The binder, an antibody Fv, covers a surface of strands and loops on a DUF5678 domain-containing protein from Comamonadaceae. The patch is rich in basic and aromatic side chains.

Target sequence: MKTEIYHRWRVKNYLGKWITTRYDATEESIRRQHPEAEVVPGTRVERIVPDTPEELMAAMCASHGGGPSPDHK

Starting design: VH: EVQLVESGGGLVQPGGSLRLSCAASGYTFSSYGIHWVRQAPGKGLEWVGYNYLLSGTTNYNEKFKGRFTISSDKSKNTAYLQMNSLRAEDTAVYYCSRDGGYDGLDYWGQGTLVTVSS VL: DIQMTQSPSSLSASVGDRVTITCRASQAIYDDLAWYQQKPGKAPKLLIYSADSLQTGVPSRFSGSGSGTDFTLTISSLQPEDFATYYCQEQYKRRETFGQGTKVEIK

A model of the two together, with the target as the first chain:
């Protein structure tokens, strides 16, 4: 598991107008399309996301309403 | 042509559960957000929550937190609203709508009616 | 918590009139505001986003203005098809609050 940091962003649209994104993005992700991006204050959210093949597999099973997991008791 | 079609509404008793579906077509489903908005009879619009598939982010109107869950199935191009512990005040038409990430809610379904009554 | 207050709650107007509807946010929201039109029995329709940007396919008689806390929707010459209820929606951060609506009726 790893922590990713997300914000809402002020970016320029194709007309050069500053707008606020209606989605959350990491700085790395937003900078690829919007190098001018500025963070919207107070929108920081941390997400713990899977980052290994095993964690990704487990997360996919859980999102489909529960592949069986052995009870650990 | 972009289309959103809600389904799964109906009559349910207080304390019951219902799952609404929003079937999307005519666009790349995973590139857009889906919002749920409701409207009680004779009343205004009330935002329920959204899910953005690319970022995996979901947010709820705090009024519904813990009772309502928004999810999606990319393989079916369908968003869901799971509603639990339903109350009479949850009676409304429920809309899904699309969000392109840079503008407002540009496409809406026609809505599905949920009635919570004994 | 952001509250959105529309004014007036209802109005009567004639075809050809200039109509102005206002929306006030309880705190500053940049220009993160949209306007929607809703006719009875229909889903809402997006008119304006980002305070002043006209959605594709919306007639140019509709315009939006404002920033911060005070926003205005203007219909420059009311047409028969414009009798509807209008909603503003703040889109600031992760809050998506609607105003209570303004009903525009035929005089």

All structures and binding outcomes here are computational predictions, and none comes from an experiment. Numbering is sequential along each chain; binder residues are marked VH or VL, and unmarked residues are the target's.

Initially, VH Tyr102 lies against Val11, Ile19 and Tyr23, VL aspartates pair with Arg10 and Lys17, and both CDR3 loops meet Arg22. Each mutant is built on the running best and compared with it.

## Mutant 1

VH Y52L, VH Y102W and VL S53K are predicted to weaken binding greatly. Originally, VH Tyr52 hydrogen-bonds to the Arg22 backbone, VH Tyr102 to Tyr23 and His34, and VL Ser53 to Lys17. The mutant cannot be placed reliably; lost hydroxyls and a positive charge beside Lys17 are plausible causes.

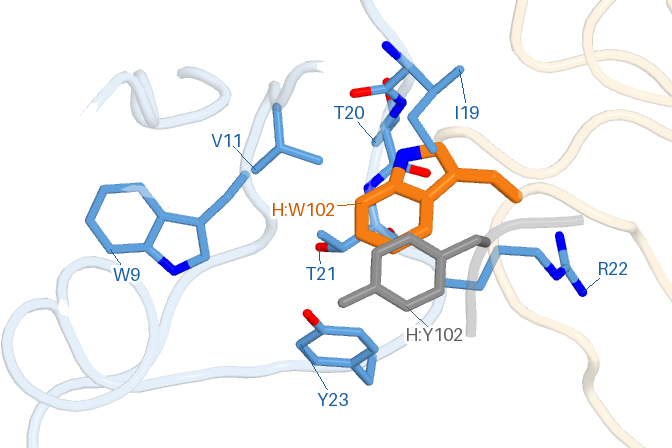
VH Y102W overlaid on the earlier pose, with the old side chain gray, the new one orange and target residues, including Val11, Ile19 and Tyr23, blue. Here and below, any dashes link polar atoms that lie close in one sampled model; only those that persist from model to model count as bonds in the text.

## Mutant 2

VH S55P with VL D31H is predicted to be deleterious. VH Ser55 only grazes Asp24, whereas VL Asp31 forms a salt bridge with Arg10. The new contacts are uncertain, but histidine lacks that negative charge and proline may constrain CDR-H2.

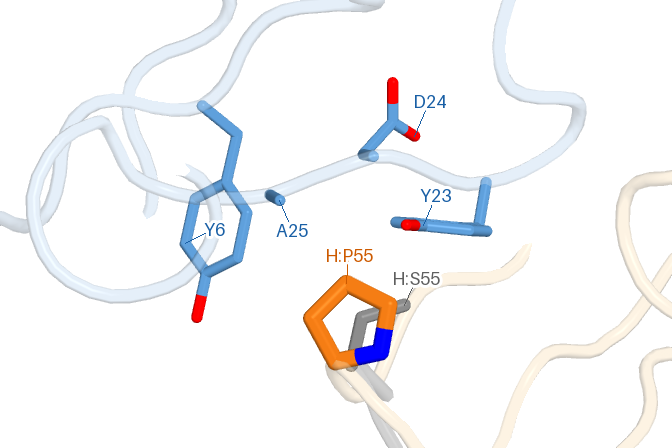
VH S55P overlaid on the earlier pose, near Tyr6 and Asp24.

## Mutant 3

Combining VH G104D, VL D52E and VL Y92Q is predicted to be strongly deleterious. VL Asp52 pairs with Lys17, while VH Gly104 and VL Tyr92 skim Arg22 and Val40, respectively. No dependable arrangement emerges; the longer acid may fit poorly, or CDR-H3 may need its glycine.

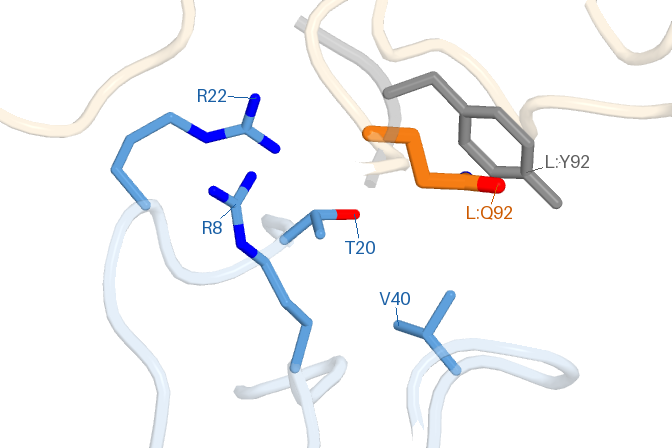
VL Y92Q with Arg8, Arg22 and Val40.

## Mutant 4

VL S50G and VL R94Y are predicted to weaken binding. Beforehand, the VL Ser50 backbone bonds to Lys17, and VL Arg94 pairs with Asp24 and bonds to the Thr43 backbone. Tyrosine cannot supply that salt bridge, which may matter, although the mutant's placement is unresolved.

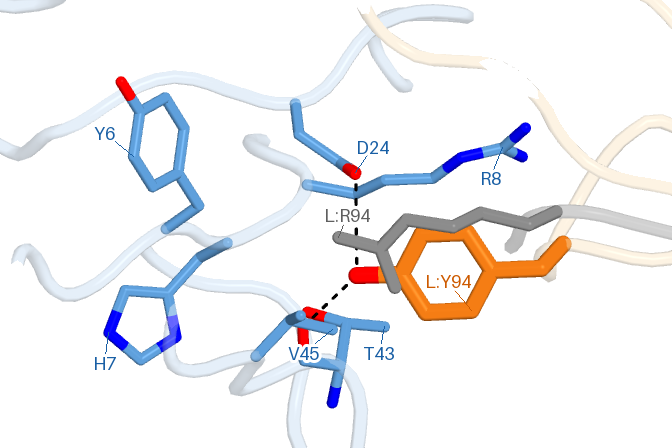
VL R94Y among Arg8, Asp24 and Thr43.

## Mutant 5

The pair VH S55A and VL Y92T is predicted to be deleterious. The original residues only brush Asp24 and Val40, respectively, and the new geometry is uncertain, so contacts do not explain the loss.

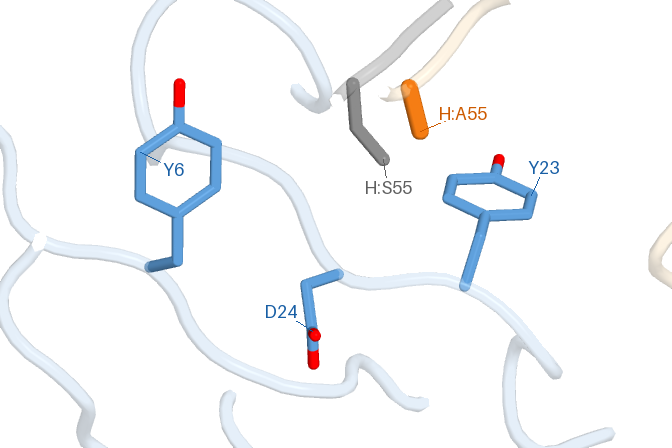
VH S55A beside Tyr6, Tyr23 and Asp24.

## Mutant 6

VH G101H and VH D103T are predicted to strengthen binding, and both are carried forward. VH His101 keeps glycine's backbone hydrogen bond with Arg22 and adds a ring against Tyr23. VH Thr103 and VL Gln91 each lose a hydrogen bond to Arg22, but the VH Leu54 backbone gains bonds to Tyr6 and Arg47. The added contacts may outweigh the losses, though neither edit is tested alone.

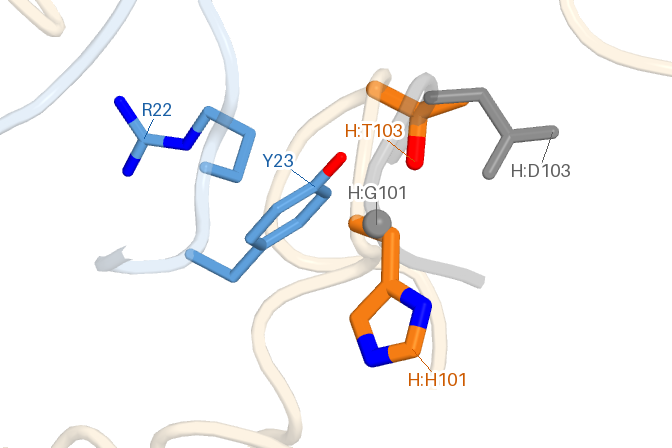
VH G101H and VH D103T with Arg22 and Tyr23.

## Mutant 7

VH Y102W with VL S53E is predicted to weaken binding sharply. VL Ser53 now scarcely reaches Lys17, whereas VH Tyr102 hydrogen-bonds to Tyr23 and His34. The mutant has no trustworthy placement, but the bulkier indole, lacking a hydroxyl, probably suits this site poorly.

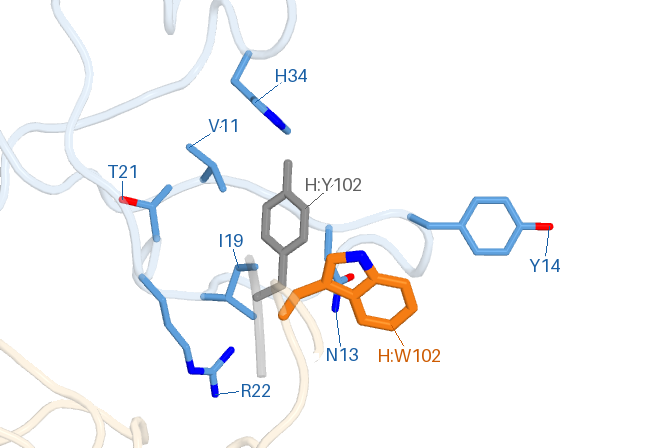
VH Y102W among Val11, Ile19 and His34.

## Mutant 8

Together, VH Y102D and VL R94T are predicted to be strongly deleterious. VH Asp102 still meets Ile19 but gives up Tyr23 and His34, while VL Thr94 loses arginine's links to Asp24 and Thr43. The binder shifts, and VH Tyr50 loses its bond to Arg8. Both replacements seem too short to reach the former partners.

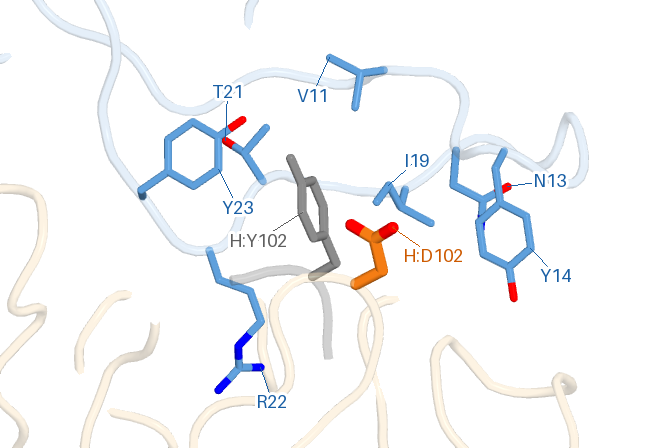
VH Y102D near Val11, Ile19 and Tyr23.

## Mutant 9

VL S50F and VL Q91F are predicted to weaken binding. VL Phe50 trades a backbone bond to Lys17 for contact with Ile19, and VL Phe91 stays against Arg22 without the earlier backbone bond. The binder moves, perhaps to accommodate the rings.

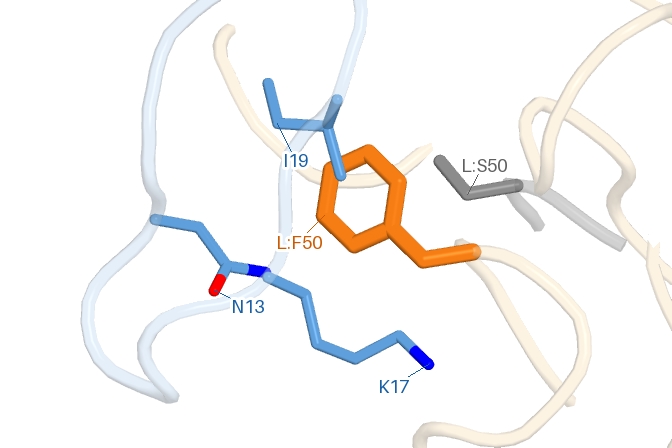
VL S50F with Asn13, Lys17 and Ile19.

## Mutant 10

The combination of VH D99N, VH Y102F and VL D32N is predicted to be strongly deleterious. The edits remove the charges that pair VH Asp99 with Arg22 and VL Asp32 with Arg10, along with the VH Tyr102 hydroxyl. New contacts cannot be assigned, but so large a loss from such similar shapes suggests that polar chemistry matters.

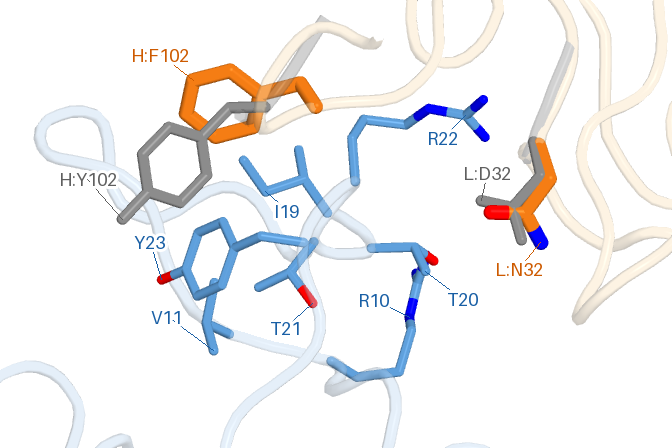
VH Y102F and VL D32N overlaid on the earlier pose, with Arg10, Thr20 and Tyr23.

## Mutant 11

VH Y52D, VL S53L and VL K93Q are predicted to be beneficial, and all enter the running best. VH Asp52 gives up tyrosine's contact with Tyr23 but hydrogen-bonds to the Asp24 backbone, despite their like charges. VL Leu53 rests against Lys17, which serine hardly reaches. VL Gln93 keeps lysine's bond to the Pro41 backbone but loses Arg8 and Val40. A less positive binder may suit this basic surface, although the individual contributions are unresolved.

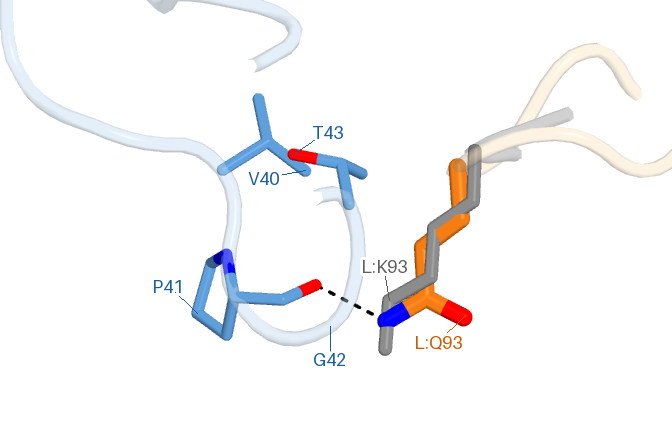
VL K93Q beside Val40, Pro41 and Thr43.

## Mutant 12

VH H101D with VL Q93K is predicted to be neutral and is not retained. VH Asp101 preserves histidine's contacts with Arg22 and Tyr23 and adds a salt bridge to Lys73, while VL Lys93 recovers Arg8 and Val40. The contacts do not reveal why these additions bring no gain.

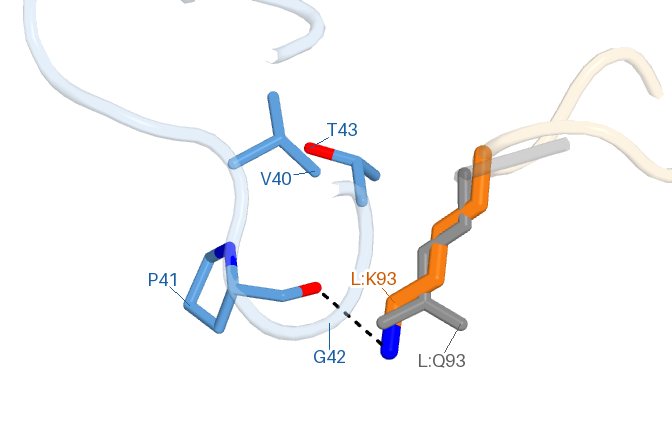
VL Q93K beside Val40, Pro41 and Thr43.

## Mutant 13

VH S55R and VL D31G are predicted to weaken binding greatly. VH Ser55 by now touches Tyr6 and hydrogen-bonds to Asp24; arginine instead lies against Tyr23 as the binder shifts. VL Gly31 forfeits aspartate's salt bridges with Arg10 and Lys17. Either disruption could account for the result.

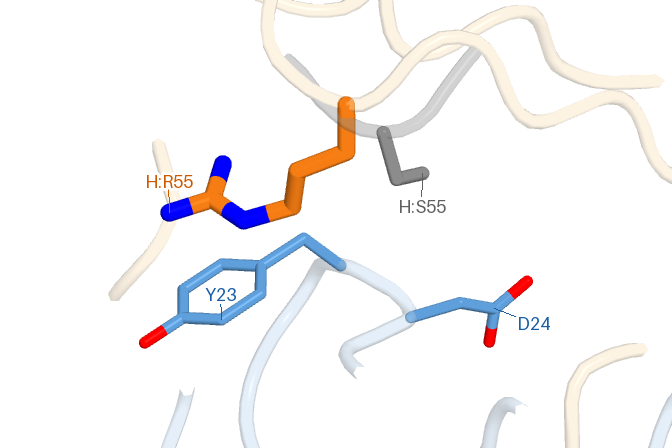
VH S55R near Tyr23 and Asp24, with the old binder overlaid on the new pose.

## Mutant 14

Introducing VH Y102T, VL L53F and VL R94K is predicted to be strongly deleterious. The replaced residues engage the site around Tyr23 and His34, Lys17, and Asp24, respectively. No reliable complex results, but threonine probably cannot fill tyrosine's space, and lysine may not reproduce arginine's hydrogen bonding.

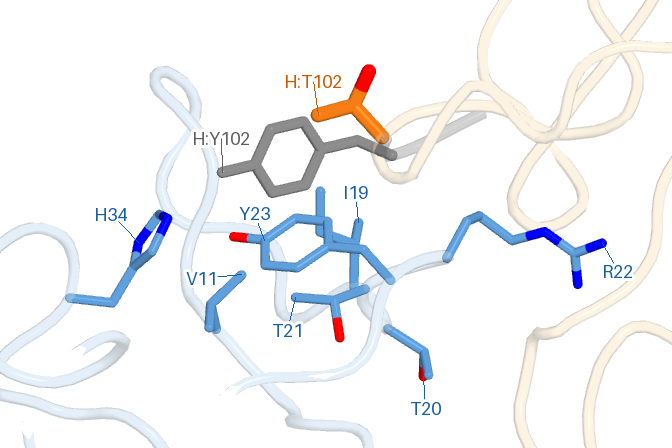
VH Y102T overlaid on the earlier pose, among Ile19, Tyr23 and His34.

## Mutant 15

VH L54N and VH D99A are predicted to strengthen binding, and both are kept. VH Asn54 loses leucine's contact with Tyr23, but its backbone bonds to Tyr6 as well as Arg47. VH Ala99 abandons the salt bridge with Arg22, which thus appears dispensable here. Asparagine may settle CDR-H2 more favorably, though either edit could drive the gain.

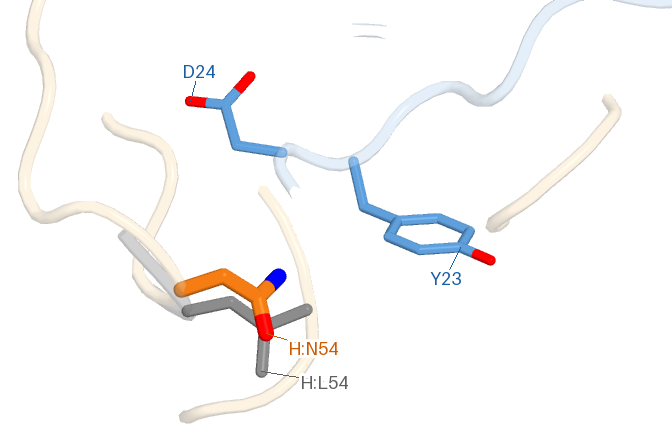
VH L54N with Tyr23 and Asp24.

## Mutant 16

VH Y32N and VH T57S are predicted to be neutral, leaving the running best unchanged. Neither residue at VH position 32 engages the target steadily. VH Ser57 turns threonine's marginal contacts into a hydrogen bond with Asp24 and closer contact with Val45, perhaps offset by a lost salt bridge between VH Asp52 and Arg8.

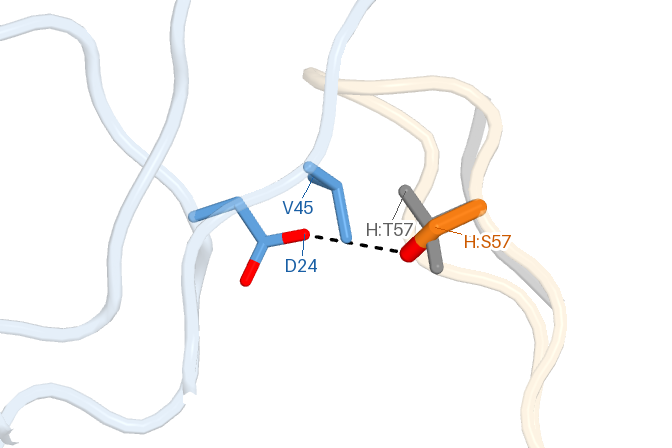
VH T57S with Asp24 and Val45.

## Mutant 17

The pair VH L105Y and VL Y30I is predicted to leave binding about the same and is not kept. VH position 105 still makes no steady target contact, while VL Ile30 meets Arg10 more closely than tyrosine does. Lost salt bridges, from VH Asp52 to Arg8 and VL Asp31 to Lys17, may cancel any benefit.

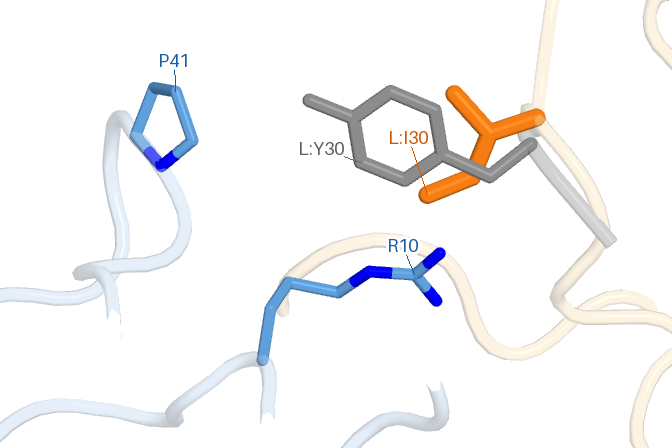
VL Y30I near Arg10 and Pro41.

## Mutant 18

Together, VH T57S, VH L105Y and VL Y30I are predicted to be neutral, and none is carried forward. VL Ile30 again leans on Arg10, but VH Ser57, like threonine, only skims Asp24 and Val45, and VH Tyr105 stays unengaged. VH Asn54 gains a bond to the Asp24 backbone while VH Asp52 loses Arg8, possibly an even exchange.

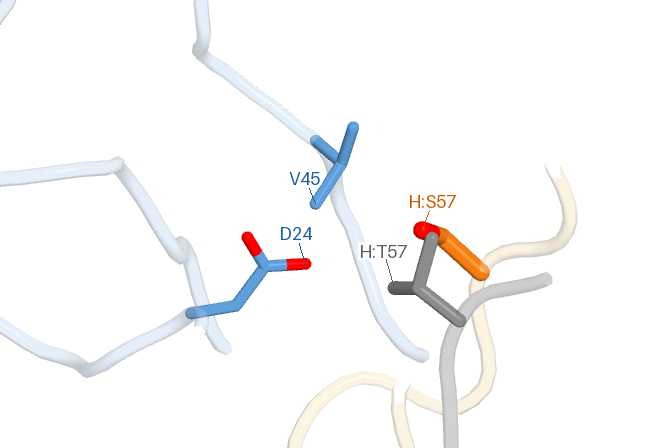
VH T57S beside Asp24 and Val45.

## The resulting interface

The overall best is mutant 15, which carries VH Y52D, L54N, D99A, G101H and D103T with VL S53L and K93Q. It is predicted to bind far better than the starting design, with moderate confidence in the modelled interface.

Final design: VH: EVQLVESGGGLVQPGGSLRLSCAASGYTFSSYGIHWVRQAPGKGLEWVGYNDLNSGTTNYNEKFKGRFTISSDKSKNTAYLQMNSLRAEDTAVYYCSRAGHYTGLDYWGQGTLVTVSS VL: DIQMTQSPSSLSASVGDRVTITCRASQAIYDDLAWYQQKPGKAPKLLIYSADLLQTGVPSRFSGSGSGTDFTLTISSLQPEDFATYYCQEQYQRRETFGQGTKVEIK

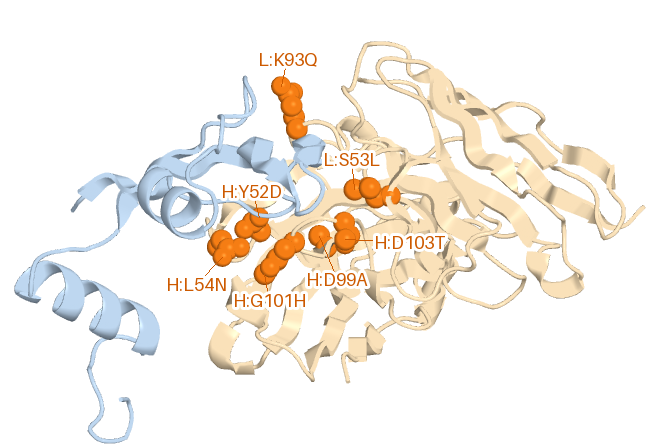
The final complex, with the target pale blue, the binder pale orange and side chains that differ from the start as orange spheres.

Because every mutant combines edits, preferences at single positions are inferences. The predictions favor tyrosine at VH 102, lying among Val11, Ile19 and Thr21 and hydrogen-bonding to Tyr23 and His34. Beside it, VH 101 holds Arg22 through its backbone and reaches Tyr23 with histidine or aspartate. Compact polar residues at VH 52, 54 and 55 suit the region around Tyr6, Asp24 and Arg47.

On the other chain, the predictions favor aspartates at VL 31, 32 and 52 facing the basic group of Arg10, Lys17 and Arg22, leucine at VL 53 against Lys17, glutamine at VL 91 against Arg22, a hydrogen-bond donor at VL 93 for Pro41, and arginine at VL 94 for Asp24. They disfavor combinations that replace VH Tyr102, VH Ser55, VL Tyr92 or VL Arg94, even conservatively, that remove the CDR-L1 negative charges, or that put bulky rings at VL 50 and 91.